# Designing an antibody Fv against an Ada metal-binding domain

The target is an Ada DNA repair metal-binding domain-containing protein from Hyphomicrobiales.

Target sequence: MSKSPANLHRALDEAACWQAVQTRDKTADGQFWYGVRTTGVFCRPHCPSRPARRENVTFHATRAEAIEAGYRPCKRCKPDDERR

Starting Fv, with heavy (HC) and light (LC) chains each numbered sequentially: VH: QVQLVQSGAEVKKPGASVKVSCETSGYTSDDTASSWVRQAPGHGLEWMGWIFPYDGETNYAQKLQGRVTMTTDTSTSTAYMELRSLRSDDTAVYYCARSEEESLNLAYWGQGTLVTVSS VL: DIQMTQSPSSVSASVGDRVTITCRASQGVNFFLAWFQHKPGKAPKLLIYAADFLESGVPSRFSGSGSGTDFTLTISSLQPEDFATYYCQQINPDSGTFGQGTRLEIK

The predicted pose of the binder on its target:
């Protein structure tokens, strides 16, 4: 069960993350980001874009992790904009 | 029904510029990329770059930096690609392509524009 | 720049054959890989995106697989209309490099 360096930070509860995405929960902003395999973007939890299917979503504790995975920032929710 | 219609074929001399247009119909969103791809005779497809109409952000193929400009006019749903300082090896069919939503996947393609560069 | 290398450069096959085309990236691209069909005189047609998602309207005999650096397009039972050149494309915010193409000829 020893994990990569990500276990030195808070581990993401994927069920809770998915709930936040489904409800577009603004209070989750900054707590995690999600990537959408079919579009290749990563988003804030409350992104107004069309809902992705769960199997096409990945969760990331940081923007850097999403970028390293190859996602680009969504143009609608601008997850790379530090002021938001 | 999404349709991309490109401007007509062009014949140019070395050193000139060409500007190809690509008008999209059946599309209601400005947040999808417009991409340009070309194919020289006897060669494969070559990605030239993309532009997002929403904010004007562009990325160009490294070999074309400094010679290409991509723009959009959202009021007419038209993308433009201008290639300057033309050389004979710029002879190609130039395609515009567009994605659905925020994807960079090239789902919709124009009919192609032949640009011939000859002395 | 990421280089995309396709194999084979060309293939001759008969109707009904299984055909496999491979694409290798010079560095990891995760699942950000698309496949296209291109016929003379026509615009390219998207077949597969995100490595293994079938584009709407594309026959189910087409499938994609792979991740990272090694990717495969498979046609499970070749049809006469599948005679074309096939390209992979790496999709990256900074580039959209295509492979050199694989020409599929019907015997």
């Amino acid at each position: 069960m020893s994990k990569s360096p990500a276990n030195l930070h808070r581990a993401l509860d994927e069920a809770a993350c998915w709930q936040a995405v489904q409800t577009r929960d603004k209070t989750a902003d900054g707590q995690f980001w999600y990537g959408v395999r079919t579009t290749g973007v990563f988003c804030r939890p409350h992104c107004p874009s069309r809902p992705a299917r769960r199997e096409n979503v990945t969760f990331h504790a940081t923007r850097a992790e999403a970028i390293e995975a190859g996602y680009r920032p969504c143009k609608r929710c601008k997850p790379d904009d530090e002021r938001r | 029904q999404v349709q991309l219609v490109q401007s007509g074929a062009e014949v140019k001399k070395p050193g000139a510029s060409v500007k190809v247009s690509c008008e999209t119909s059946g599309y209601t969103s400005d947040d999808t990329a417009s991409s340009w791809v070309r194919q020289a005779p006897g060669h494969g497809l070559e990605w030239m770059g993309w532009i997002f109409p929403y904010d004007g952000e562009t990325n160009y193929a490294q070999k074309l930096q400094g010679r290409v400009t991509m723009t959009t006019d959202t009021s007419t749903s038209t993308a433009y690609m201008e290639l300057r300082s033309l050389r004979s090896d710029d002879t190609a069919v130039y395609y515009c392509a567009r994605s659905e939503e925020e994807s960079l996947n090239l789902a919709y393609w124009g009919q192609g524009t032949l640009v011939t560069v000859s002395s | 720049d990421i280089q995309m290398t396709q194999s084979p450069s060309s293939v001759s096959a008969s109707v009904g054959d299984r055909v496999t085309i491979t694409c290798r990236a010079s560095q990891g691209v995760n699942f950000f890989l698309a496949w296209f069909q291109h016929k003379p005189g026509k615009a390219p047609k998207l077949l597969i995106y995100a490595a293994d998602f079938l584009e709407s309207g594309v026959p189910s005999r087409f499938s994609g697989s792979g991740s990272g650096t090694d990717f495969t397009l498979t046609i499970s039972s070749l049809q006469p209309e599948d005679f074309a050149t096939y390209y992979c494309q790496q999709i990256n915010p900074d580039s959209g490099t295509f492979g050199q193409g694989t020409r599929l000829e019907i015997k």

The structures and binding effects described here are computed predictions, not measurements.

## The light-chain edge and the CDR-H3 loop

The design bearing HC Ser29 to Thr, LC Asn30 to Tyr and LC Asp52 to Asn is predicted to bind far worse than the starting Fv, our initial baseline. LC Asn30 normally hydrogen-bonds to the backbone of target Ala69, LC Asp52 forms a salt bridge with target Arg37, and HC Ser29 makes no steady contact. The variant has no reliable placement, so disrupting either polar link is only a possible cause.

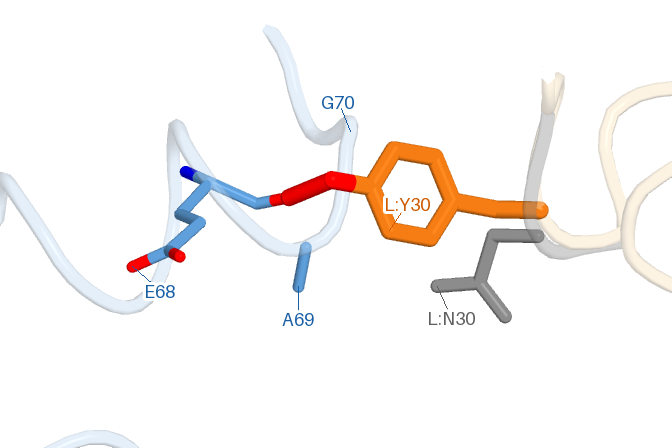
LC Asn30 to Tyr near target Glu68, Ala69 and Gly70, with the old side chain gray, the new one orange and the target's residues blue. Here and below, any dashes link polar atoms that lie close in one sampled model; the text goes by what most predictions agree on, which may be fewer bonds.

Once HC Glu102 is swapped to Gln, the predicted interaction strengthens, and this design becomes the baseline. Glu had a salt bridge and a hydrogen bond with target Arg76. Gln gives those up, retains backbone hydrogen bonds involving target Arg72 and Lys75, and nestles against target Val41 and Cys74. A neutral amide may be easier to bury here than a charge.

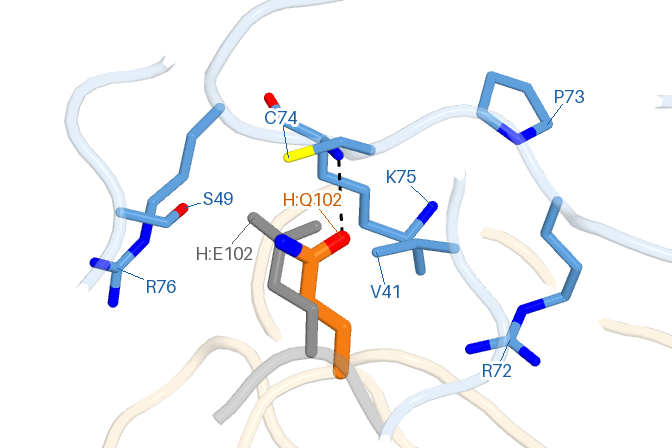
HC Glu102 to Gln among target Val41, Arg72, Cys74, Lys75 and Arg76.

## Around target Lys75, Arg37 and Arg72

With HC Phe52 to Met and LC Ala50 to Asp in place, the design appears to bind far more weakly than the baseline. HC Phe52 rests against target Lys75, while LC Ala50 makes a backbone hydrogen bond with target Arg37. Met lacks the flat ring and Asp may crowd a close approach, though no dependable structure emerges to check either idea.

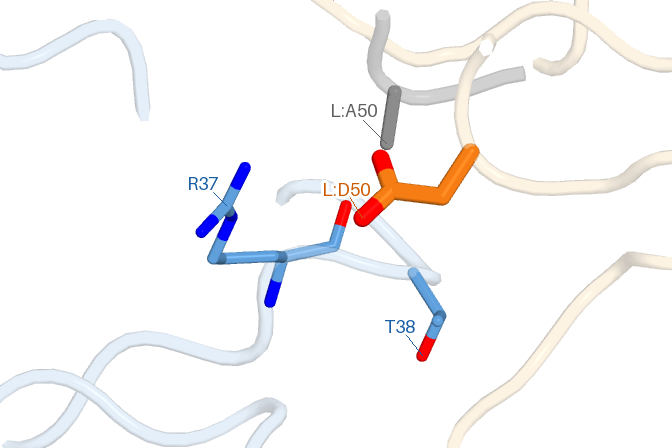
LC Ala50 to Asp beside target Arg37 and Thr38.

For HC Tyr54 to Arg, HC Glu101 to Phe and LC Asp52 to His, predicted affinity falls steeply. The swaps remove acids that paired with target Arg50 and Arg37, and put a positive charge where Tyr lay against target Lys75. That could suit such a basic surface poorly, but the binding geometry is uncertain.

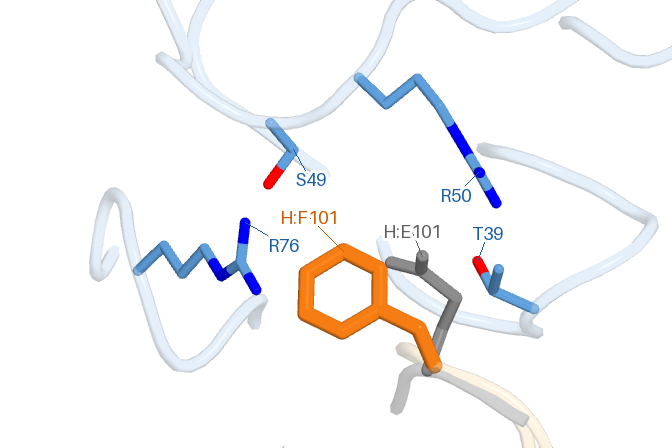
HC Glu101 to Phe, overlaid on the baseline pose, near target Ser49, Arg50 and Arg76.

There is reason to expect that HC Leu104 to Tyr, LC Phe53 to Tyr and LC Pro93 to Trp together make binding much weaker. HC Leu104 and LC Pro93 both touch target Arg72, and LC Phe53 lies across target Arg37, Thr38 and Asn56. Every replacement is larger, so crowding is plausible, though the model cannot settle on a complex.

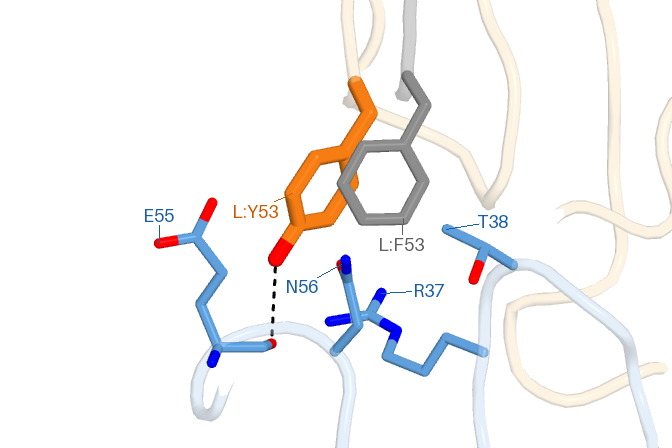
LC Phe53 to Tyr near target Arg37, Thr38, Glu55 and Asn56.

## The CDR-L2 patch

Pairing HC Leu106 to Met with LC Phe53 to Thr appears highly detrimental to predicted binding, and the Fv loses its defined position. HC Leu106 has no lasting contact with the target, so suspicion falls on the lost LC Phe53 ring.

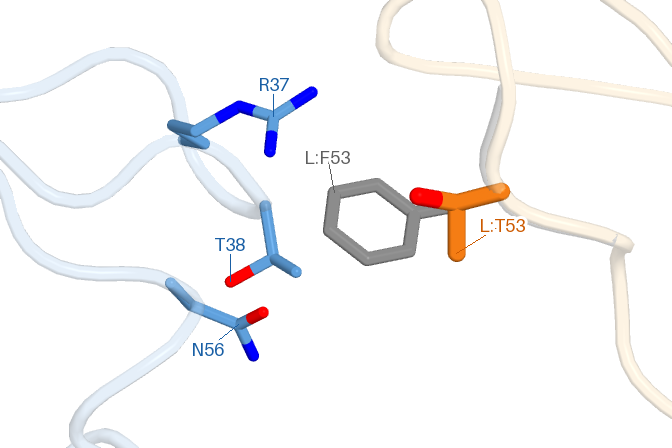
LC Phe53 to Thr, overlaid on the baseline pose, beside target Arg37, Thr38 and Asn56.

The design bearing only LC Phe53 to Thr also falls far below the baseline in predicted binding, again without a trustworthy pose. This swap is therefore enough to do the damage. Short, polar Thr probably cannot cover target Arg37, Thr38 and Asn56 as Phe does.

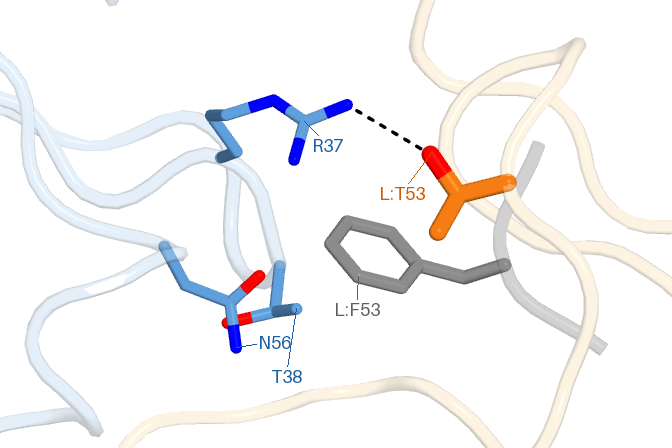
LC Phe53 to Thr with target Arg37, Thr38 and Asn56.

Once LC Phe32 to Leu, LC Ala50 to Ser and LC Phe53 to Gly are introduced, the modelled interaction weakens sharply and its geometry becomes unclear. LC Phe32 had been lying against target Gly70 and Tyr71. Removing both rings likely strips away much of the light chain's contact surface, and the effect of Ser cannot be separated out.

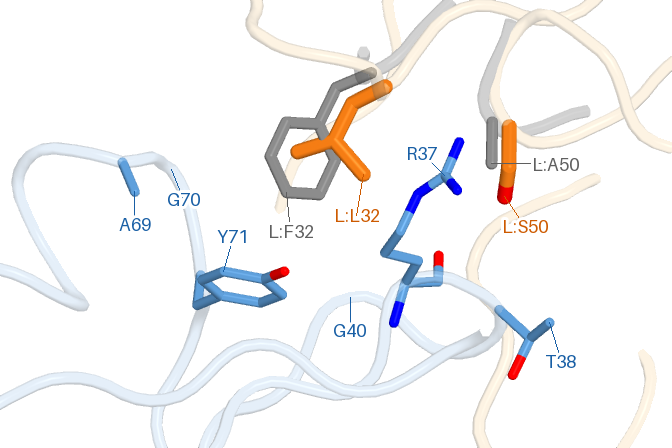
LC Phe32 to Leu and LC Ala50 to Ser, overlaid on the baseline pose, near target Arg37, Thr38, Gly70 and Tyr71.

With LC Phe53 to Gln in place, predicted binding is far below the baseline, and no convincing complex forms. Gln reaches farther than Thr, yet length does not help. The patch around target Arg37 seems to prefer a broad, nonpolar face.

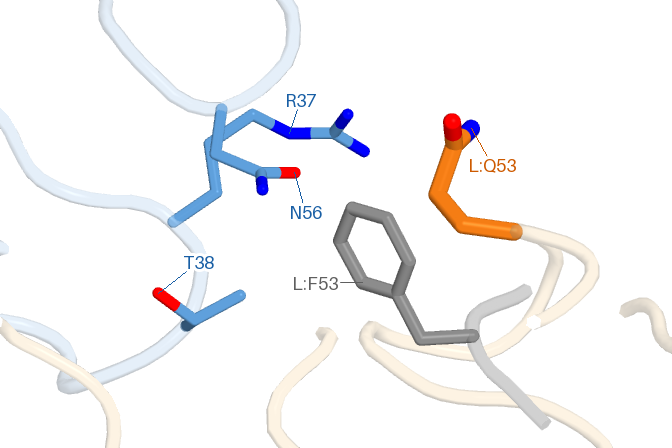
LC Phe53 to Gln beside target Arg37, Thr38 and Asn56.

## The surface around target Arg72 and Arg76

For HC Asp31 to Lys, HC Leu104 to Glu and LC Pro93 to Ala, the forecast is a large drop in affinity. Lys puts a like charge where Asp paired with target Arg76, and the other swaps reduce the nonpolar surface against target Arg72. Either could matter, but the pose is too uncertain to tell.

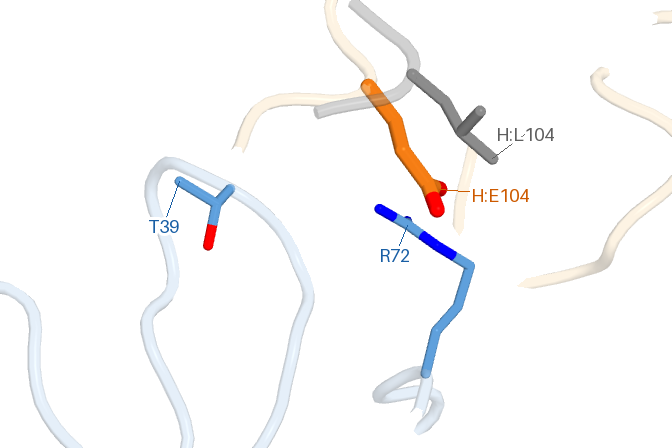
HC Leu104 to Glu, overlaid on the baseline pose, near target Thr39 and Arg72.

There is reason to expect stronger binding from HC Asp31 to Tyr, HC Glu101 to Tyr and HC Leu106 to Met, and all three enter the baseline. The salt bridges to target Arg76 and Arg50 disappear. Instead, HC Tyr31 leans on target Lys75 and Arg76, while HC Tyr101 touches and hydrogen-bonds to target Ser49 and Arg76. HC Met106 stays clear of the target. Tyr can cover the long stems of basic residues while offering a hydroxyl, which may explain the gain, though no single swap can take the credit.

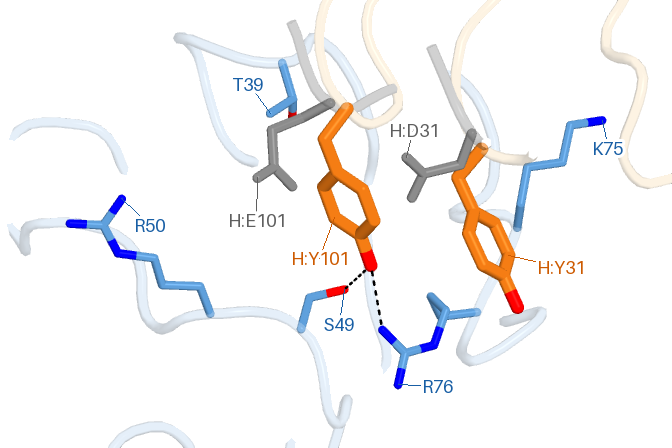
HC Glu101 to Tyr and HC Asp31 to Tyr near target Ser49, Arg50, Lys75 and Arg76.

## CDR-H2 and the neighboring loops

Combining HC Phe52 to Asp with LC Phe32 to Trp appears very harmful to predicted binding. Locally, both gain contacts: Asp adds a salt bridge with target Lys75, and Trp reaches target Arg37 and hydrogen-bonds to the backbone of target Ala69. Elsewhere, HC Tyr101 loses its hydrogen bond to target Arg76, and LC Phe31 leaves target Tyr71. The new contacts may come at the expense of the overall fit.

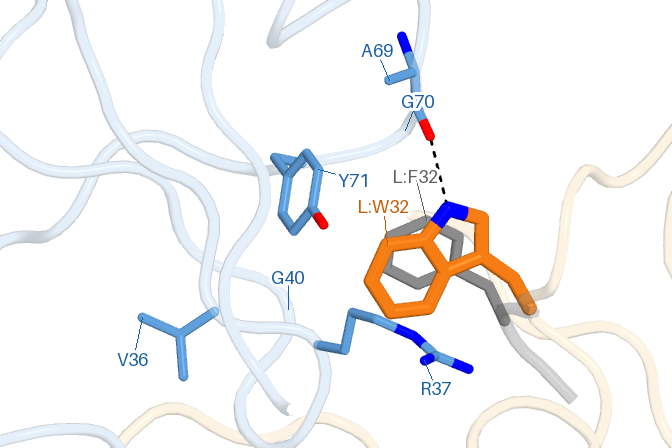
LC Phe32 to Trp among target Arg37, Gly40, Ala69, Gly70 and Tyr71.

The design bearing HC Phe52 to His is predicted to underperform the baseline. His still touches target Lys75, but the hydrogen bond from HC Tyr101 to target Arg76 disappears again. The larger, more hydrophobic Phe ring may seat this region better.

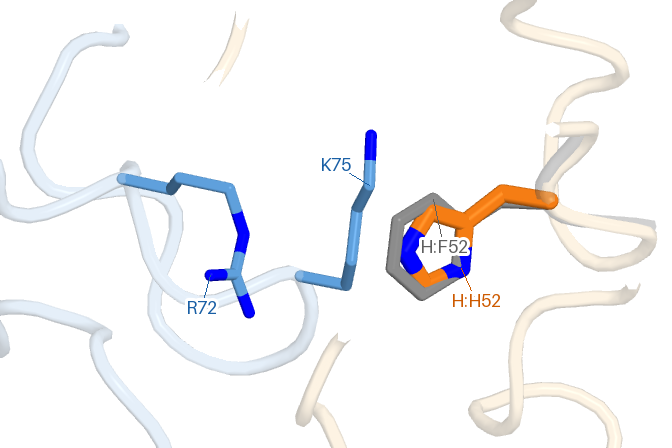
HC Phe52 to His beside target Arg72 and Lys75.

Once HC Tyr54 to Ile and LC Pro93 to Arg are introduced, the computed interaction strengthens, and both join the baseline. Ile keeps Tyr's contact with target Lys75 but drops a hydrogen bond to target Lys78. Arg lies against target Arg72, as Pro did. These contacts do not explain the improvement, and either swap could be responsible.

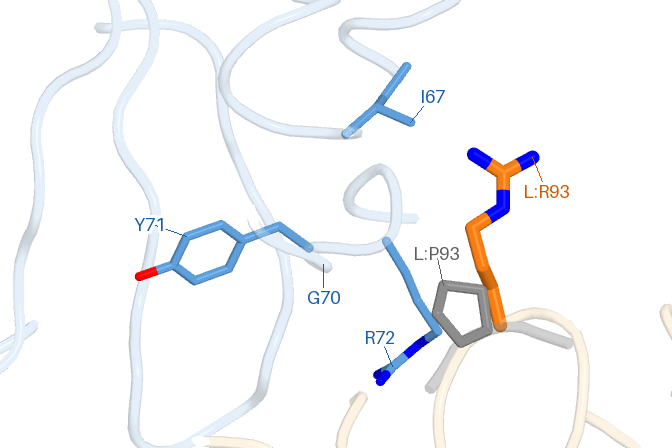
LC Pro93 to Arg near target Ile67, Gly70, Tyr71 and Arg72.

With HC Tyr31 to Asp, HC Gln102 to Glu and LC Asn30 to Lys in place, the design appears to bind far more weakly than the baseline. HC Asp31 regains its salt bridge with target Arg76. HC Glu102 sits against target Val41 and Cys74 without one, possibly burying an unpaired charge. LC Lys30 touches target Ala69 but loses the hydrogen bond. HC Tyr101 also shifts from target Ser49 to Arg50, and LC Phe32 leaves target Gly40, so the cost may be shared.

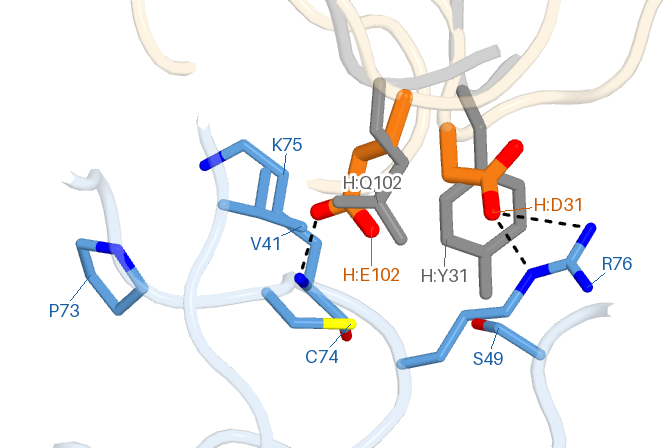
HC Gln102 to Glu and HC Tyr31 to Asp near target Val41, Cys74, Lys75 and Arg76.

For HC Ile54 to Leu, predicted affinity is about the same, and the baseline keeps Ile. Leu has no steady hold on target Lys75, while HC Gln102 picks up contact with target Val41. The touch from HC position 54 thus seems dispensable.

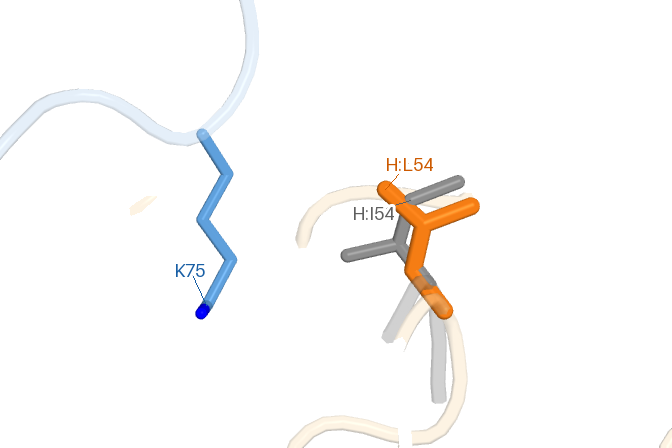
HC Ile54 to Leu beside target Lys75.

## Target Arg37 and the Cys74 loop

There is reason to expect much weaker binding from HC Asp55 to Trp with LC Asp52 to Tyr. Bulky rings replace acids that formed salt bridges with target Lys75 and Arg37, respectively. No stable placement emerges, which suggests that trading an acid for an aromatic depends on the site.

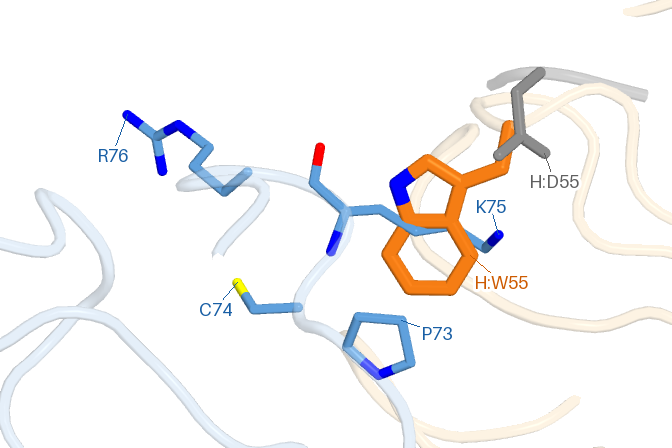
HC Asp55 to Trp, overlaid on the baseline pose, near target Pro73, Cys74, Lys75 and Arg76.

HC Gln102 to Asp together with LC Phe32 to Leu appears strongly detrimental to predicted binding. Asp is charged and may be too short to reach the backbone of target Lys75, while Leu lacks the ring that covered target Gly40, Gly70 and Tyr71. Without a credible complex, the blame cannot be divided.

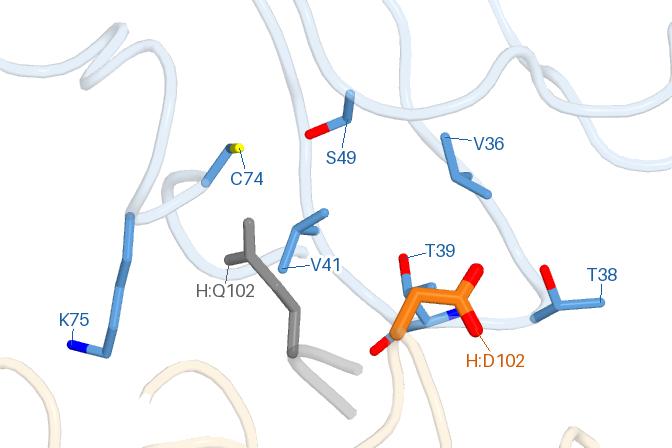
HC Gln102 to Asp, overlaid on the baseline pose, near target Thr39, Val41, Cys74 and Lys75.

## The resulting interface

The best design carries HC Asp31 to Tyr, HC Tyr54 to Ile, HC Glu101 to Tyr, HC Glu102 to Gln, HC Leu106 to Met and LC Pro93 to Arg. It is predicted to bind far better than the starting Fv, with a confidently modelled interface.

Final sequence: VH: QVQLVQSGAEVKKPGASVKVSCETSGYTSDYTASSWVRQAPGHGLEWMGWIFPIDGETNYAQKLQGRVTMTTDTSTSTAYMELRSLRSDDTAVYYCARSEYQSLNMAYWGQGTLVTVSS VL: DIQMTQSPSSVSASVGDRVTITCRASQGVNFFLAWFQHKPGKAPKLLIYAADFLESGVPSRFSGSGSGTDFTLTISSLQPEDFATYYCQQINRDSGTFGQGTRLEIK

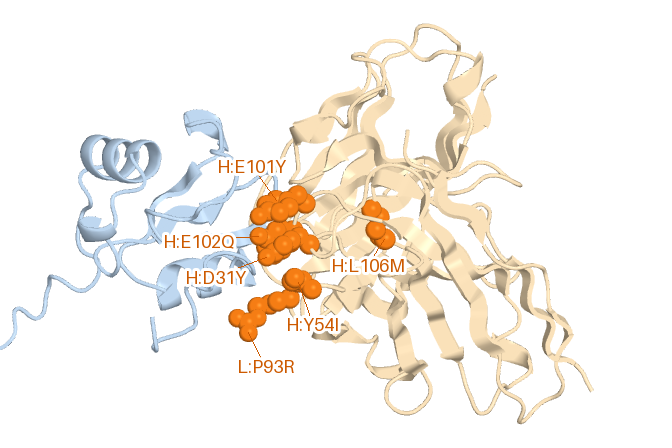
The whole final complex, with the target pale blue, the binder pale orange and side chains that differ from the start as orange spheres.

## What this target wants

The predictions favor aromatic cover for this basic surface, with acids at selected sites. The clearest preferences, from single swaps, are Phe at LC 53 across target Arg37, Thr38 and Asn56, Phe at HC 52 against target Lys75, and neutral Gln at HC 102 beside target Cys74.

Combined swaps support Tyr at HC 31 and HC 101 around target Arg76, and Phe at LC 32 over target Gly70 and Tyr71. They also suggest keeping HC Asp55 paired with target Lys75, LC Asp52 paired with target Arg37, LC Asn30 and LC Ala50 for their hydrogen bonds, and HC Leu104 against target Arg72. HC 54 accepts Ile or Leu, and LC 93 accommodates Arg.

The predictions argue against small or polar replacements for the contacting Phe rings, and against an acid at HC 102. An added salt bridge is no guarantee of better predicted binding, especially if neighboring contacts slip.